The target is a DUF4170 domain-containing protein from Pseudomonadota, and the binder is an antibody Fv.

Target sequence: MSKSTSSPESAPQLLHLVFGGELKTLNGHEFREPDSLDVVGIFPDYPSAYAAWKSAAQRSVDNAMMRYFVVPLHRMLDFSQPTTAAT

Starting antibody: VH: EVQLVESGAEVKKPGSSVKVSCMASGGTDDDYEDSWVRQAPGQGLEWMGGIINYVDFPNYAQKFQGRVTITADASTSTVYMELSSLRSEDTAVYYCARAYLDLLIDLHNINFEVWGQGTTVTVSS VL: QSALTQPASLSGSPGQSITISCSGSSSDTRLLKYVSWYQQHPGKAPKLIIYDINKRPSGVSDRLSGSKSGTTASLTISGLQAEDEADYYCSSVNLDNQVVFGGGTKLTVL

The site combines a helical face carrying the aromatic residues Y46, Y50 and W53 with a strand running from M66 to P72. Around them lie the basic residues K54 and R75 and the loop residues L26, N27 and V61. Antibody residues are labelled heavy or light, and unlabelled residues belong to the target. Numbering is sequential along each chain. All structures and binding effects here are computed predictions, not measurements.

Heavy F57G, in CDR-H2, scores far below the starting design, which serves as the initial baseline. The phenylalanine rests against target Y46, P47 and Y50, whereas the glycine candidate cannot be placed reliably on the target. Removing the ring probably leaves this hydrophobic patch without its partner.

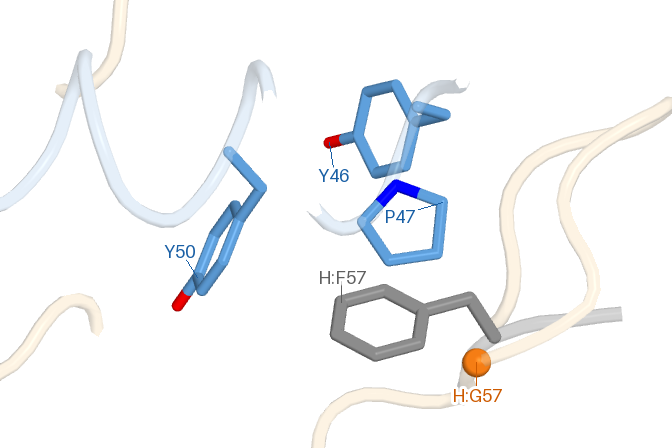
Heavy F57G overlaid on the baseline pose, with the old side chain in gray, the new residue in orange and target Y46, P47 and Y50 in blue. Here and below, any dashes link polar atoms that lie close in one sampled model; a bond that most other predictions lack is treated as absent in the text.

Heavy F57Y/light I53T is predicted to weaken binding. Tyrosine reaches the same residues as phenylalanine, and light position 53 has no stable contact before or after. Elsewhere, packing is lost between heavy D106 and R67 and between light Y34 and L26. The added hydroxyl may suit the patch less well, but either substitution could be responsible.

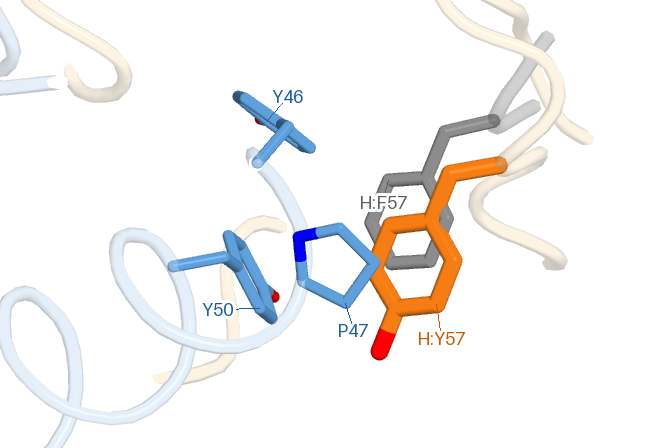
Heavy F57Y beside target Y46, P47 and Y50.

For heavy D106Y/light L95E, predicted affinity is much lower. In the baseline, heavy D106 forms a salt bridge with R67 and lies against F69, while light L95 covers V61. The candidate yields no trustworthy pose. Losing a charge pair and placing a carboxylate beside a valine are both plausible costs.

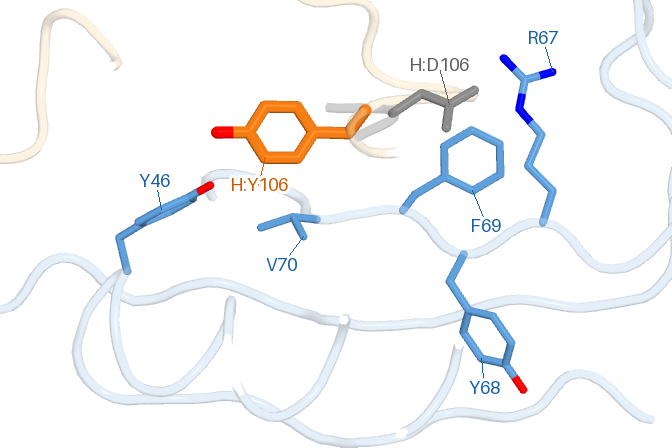
Heavy D106Y overlaid on the baseline pose, near target R67, Y68, F69 and V70.

The predicted effect of heavy F57I/light L95I is strongly negative. The original residues touch the Y46 patch and V61, respectively, but the new complex is too uncertain to assign contacts. Both positions stay hydrophobic, which suggests that shape matters at one or both: a branched isoleucine cannot reproduce a flat ring or the reach of leucine.

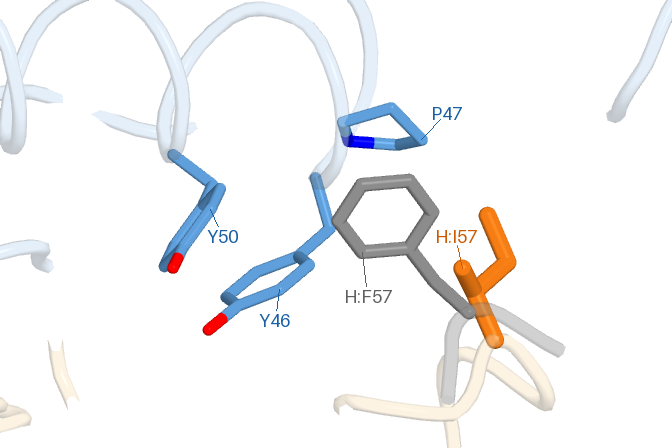
Heavy F57I with target Y46, P47 and Y50.

Heavy L107P, in CDR-H3, scores above the starting design and becomes the baseline. Like leucine, proline sits against Y50 and W53. Heavy D29, Y54 and V55 gain contacts with R75, L14 and P47, respectively, although heavy D106 loses its salt bridge and light K33 leaves L26. Proline restricts the backbone, so it may hold the loop in a useful shape while presenting its ring to the aromatics.

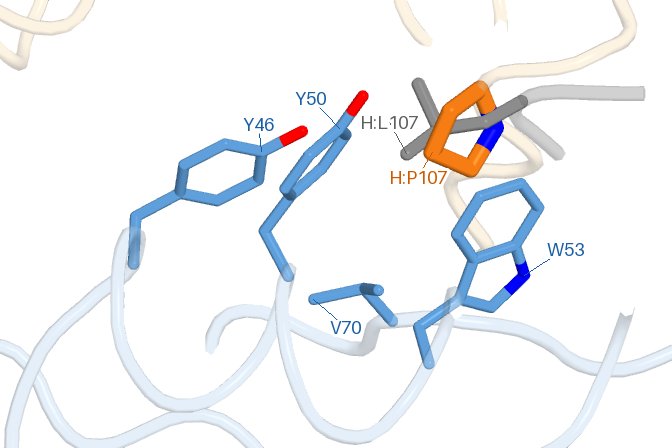
Heavy L107P among target Y46, Y50, W53 and V70.

With light Q98E, in CDR-L3, predicted affinity is lower. Neither glutamine nor glutamate consistently touches the target. Heavy Y54 and V55 lose their new contacts with L14 and P47, but nothing at the substituted position explains why.

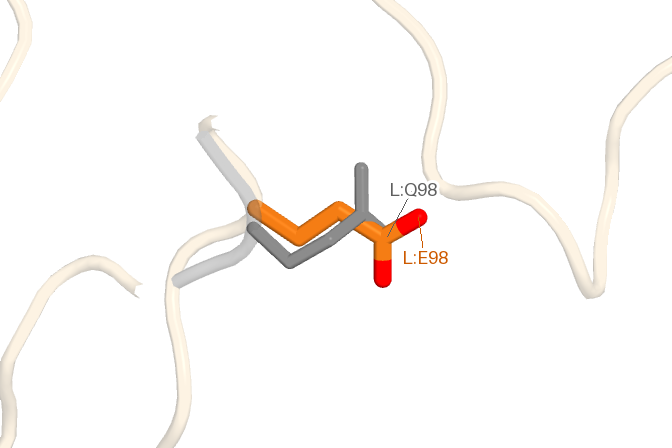
Light Q98E, with no target residue near enough to show.

Heavy V55T/light D96E scores below the baseline. Valine touches Y46 and P47, while threonine keeps only Y46, and neighbouring heavy Y54 loses L14. Light position 96 only grazes the target with either acid. Exchanging a methyl for a hydroxyl may loosen CDR-H2 packing, though the pair does not isolate that effect.

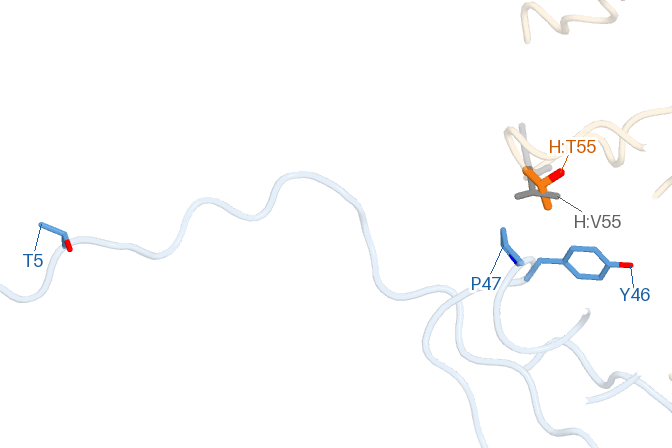
Heavy V55T near target Y46 and P47.

Heavy D102W/light R30N has a negative predicted effect. Heavy position 102 makes no lasting contact in either form. In CDR-L1, light R30 leans on V61, which the shorter asparagine no longer holds. Heavy L104 also loses V71, while light L95 gains Q58, so the losses may outweigh the gain.

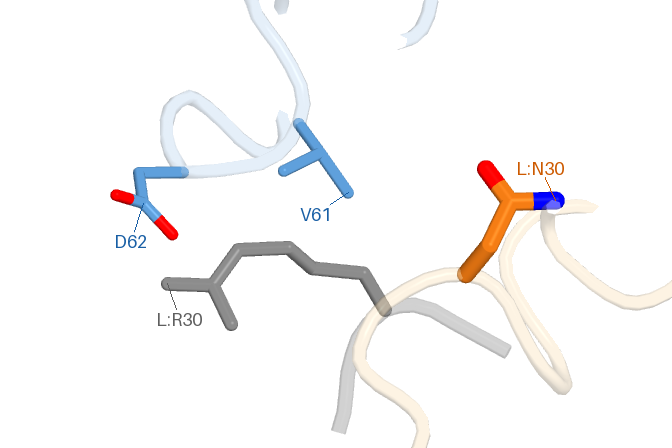
Light R30N near target V61 and D62.

Heavy H108Q/light N97T is predicted to strengthen binding, and both substitutions join the baseline. Glutamine keeps the histidine's contact with W53. Threonine preserves the asparagine's hydrogen bond to Y50 and its contact with W53, and adds packing against Y50, perhaps through its methyl group. Next door, light D96 gains a salt bridge with K54, while heavy L104 loses V71. The benefit cannot be assigned to either substitution alone.

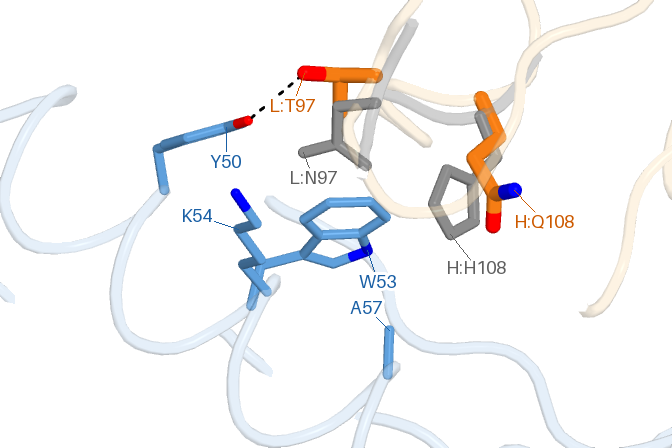
Heavy H108Q/light N97T with target Y50, W53, K54 and A57.

Heavy P107K/light D96T scores far below this baseline. Lysine still meets Y50 and W53, but threonine merely brushes K54 and Q58, giving up the salt bridge. Heavy D106 regains its bridge to R67, evidently not enough to compensate. Likely costs are the lost charge pair and a flexible, charged residue in place of proline.

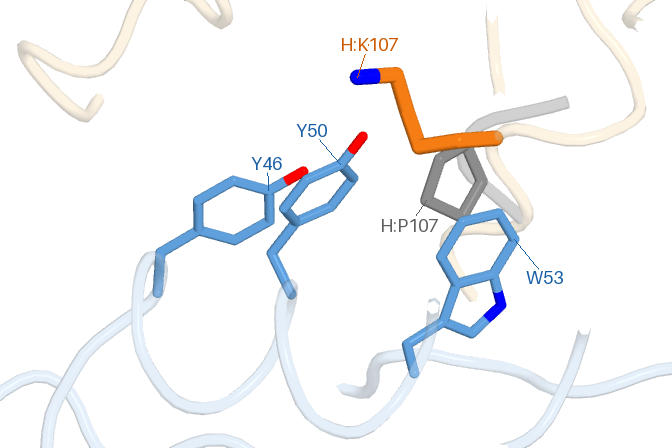
Heavy P107K beside target Y46, Y50 and W53.

Light R30H leaves predicted affinity about the same and is not kept. Arginine touches V61 and A64, whereas histidine keeps V61 and hydrogen-bonds to its backbone. The trade appears to be even.

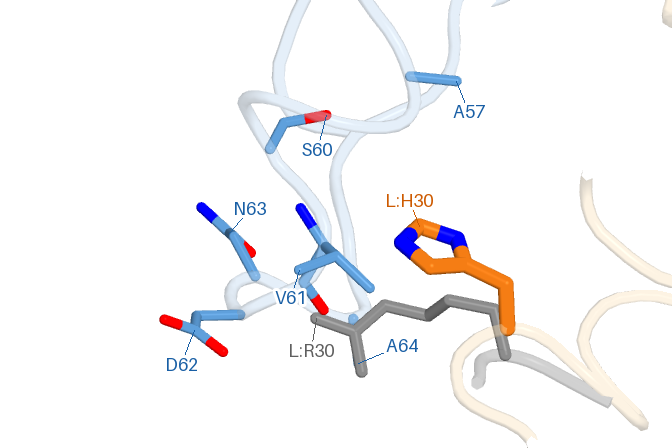
Light R30H near target S60, V61 and A64.

Heavy L103Y/light R30L scores roughly level with the baseline, which stays unchanged. Heavy position 103 only skims V70, V71 and P72 with either side chain, and light L30 retains V61. Across the variants at light position 30, reaching V61 seems to matter more than carrying a positive charge.

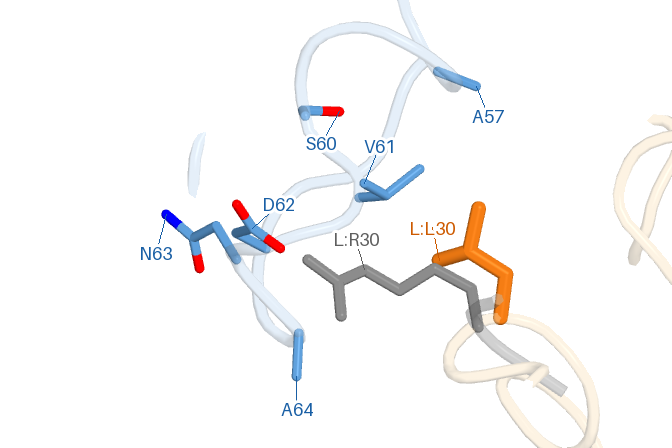
Light R30L near target S60, V61 and A64.

Heavy I105Y/P107L is predicted to weaken binding. Tyrosine preserves the isoleucine's backbone hydrogen bond with V70 and its packing against V70 and P72. Leucine, like proline, contacts Y50 and W53, and the heavy D106 salt bridge returns. These contacts do not explain the drop, but the earlier single substitution points to the loss of proline as a likely contributor.

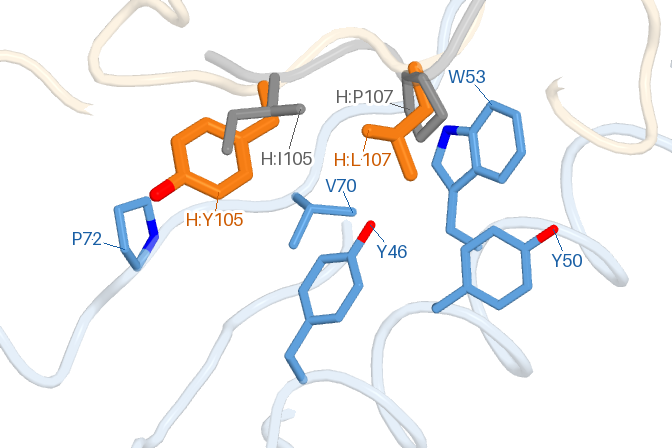
Heavy I105Y/P107L with target Y50, W53, V70 and P72.

For heavy D29W/D102G, predicted affinity is higher, and both substitutions are carried forward. Heavy D29, in CDR-H1, only grazes R75, and tryptophan finds no stable partner. Heavy position 102 shifts from a faint contact with target H29 to faint ones with P72 and R75. The clearer changes are indirect: heavy D106 recovers its salt bridge with R67, and light K33 leaves that like-charged arginine and hydrogen-bonds to the M66 backbone. Glycine may let CDR-H3 settle differently, but its share is not separable from the tryptophan's.

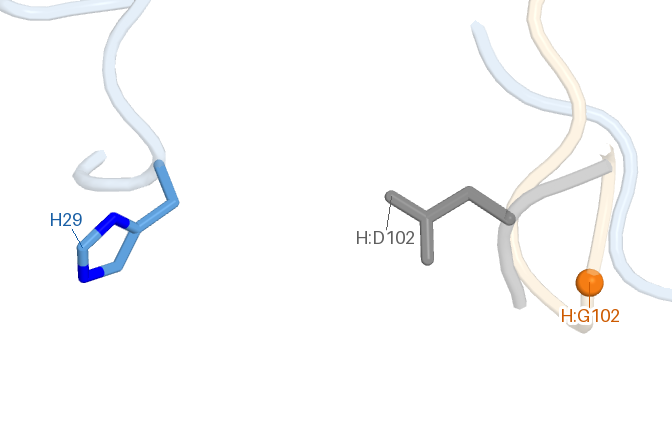
Heavy D102G near target H29.

The predicted effect of heavy V55S/light Y34K is about neutral, so the baseline stands. Serine keeps the valine's contact with Y46. Lysine retains the tyrosine's hydrogen bond to the L26 backbone and still touches R67, but loses the hydrogen bond to R67 and the packing against L26 and N27. Other packing is lost too, including heavy P107 against Y50. New hydrogen bonds from heavy Q108 to R67 and from light K33 to A64 may compensate.

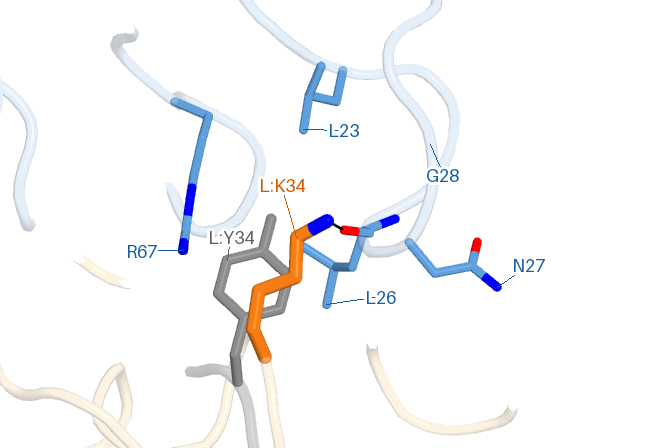
Light Y34K among target L23, L26, N27 and R67.

The best design carries heavy D29W/D102G/L107P/H108Q and light N97T. It scores far above the start, and its interface is predicted with confidence.

Final antibody: VH: EVQLVESGAEVKKPGSSVKVSCMASGGTWDDYEDSWVRQAPGQGLEWMGGIINYVDFPNYAQKFQGRVTITADASTSTVYMELSSLRSEDTAVYYCARAYLGLLIDPQNINFEVWGQGTTVTVSS VL: QSALTQPASLSGSPGQSITISCSGSSSDTRLLKYVSWYQQHPGKAPKLIIYDINKRPSGVSDRLSGSKSGTTASLTISGLQAEDEADYYCSSVNLDTQVVFGGGTKLTVL

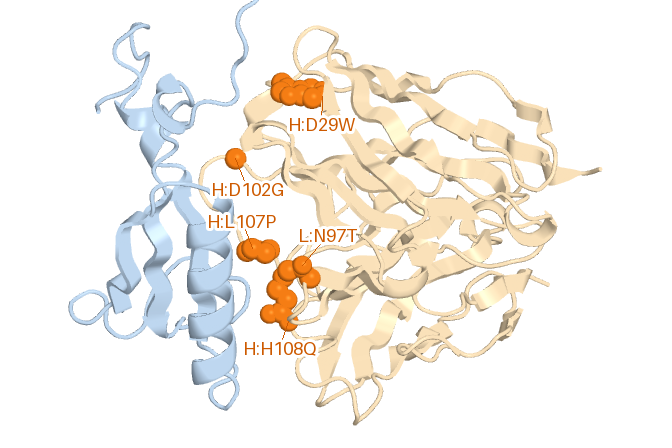
The final complex, with the target in pale blue, the antibody in pale orange and the side chains that differ from the start as orange spheres.

The predictions favor a binder that covers the target's aromatic face with closely fitting side chains: phenylalanine at heavy 57 against Y46, P47 and Y50, and proline at heavy 107 against Y50 and W53, supported by the neutral polar pair heavy Q108 and light T97. Along the strand, heavy L104 and I105 supply hydrophobic packing, with heavy I105 also pairing its backbone with V70. Aspartates at heavy 31, heavy 106 and light 96 meet R75, R67 and K54, although the R67 bridge alone does not guarantee higher predicted affinity. At the edge, heavy W29 and G102 are favored together, and light 30 appears to accept varied side chains that reach V61.

The predictions argue against removing the heavy 57 ring, replacing the heavy 107 proline or placing glutamate at light 98. Substituting heavy D106, light L95 or light D96 also looks risky, though that evidence comes only from paired substitutions.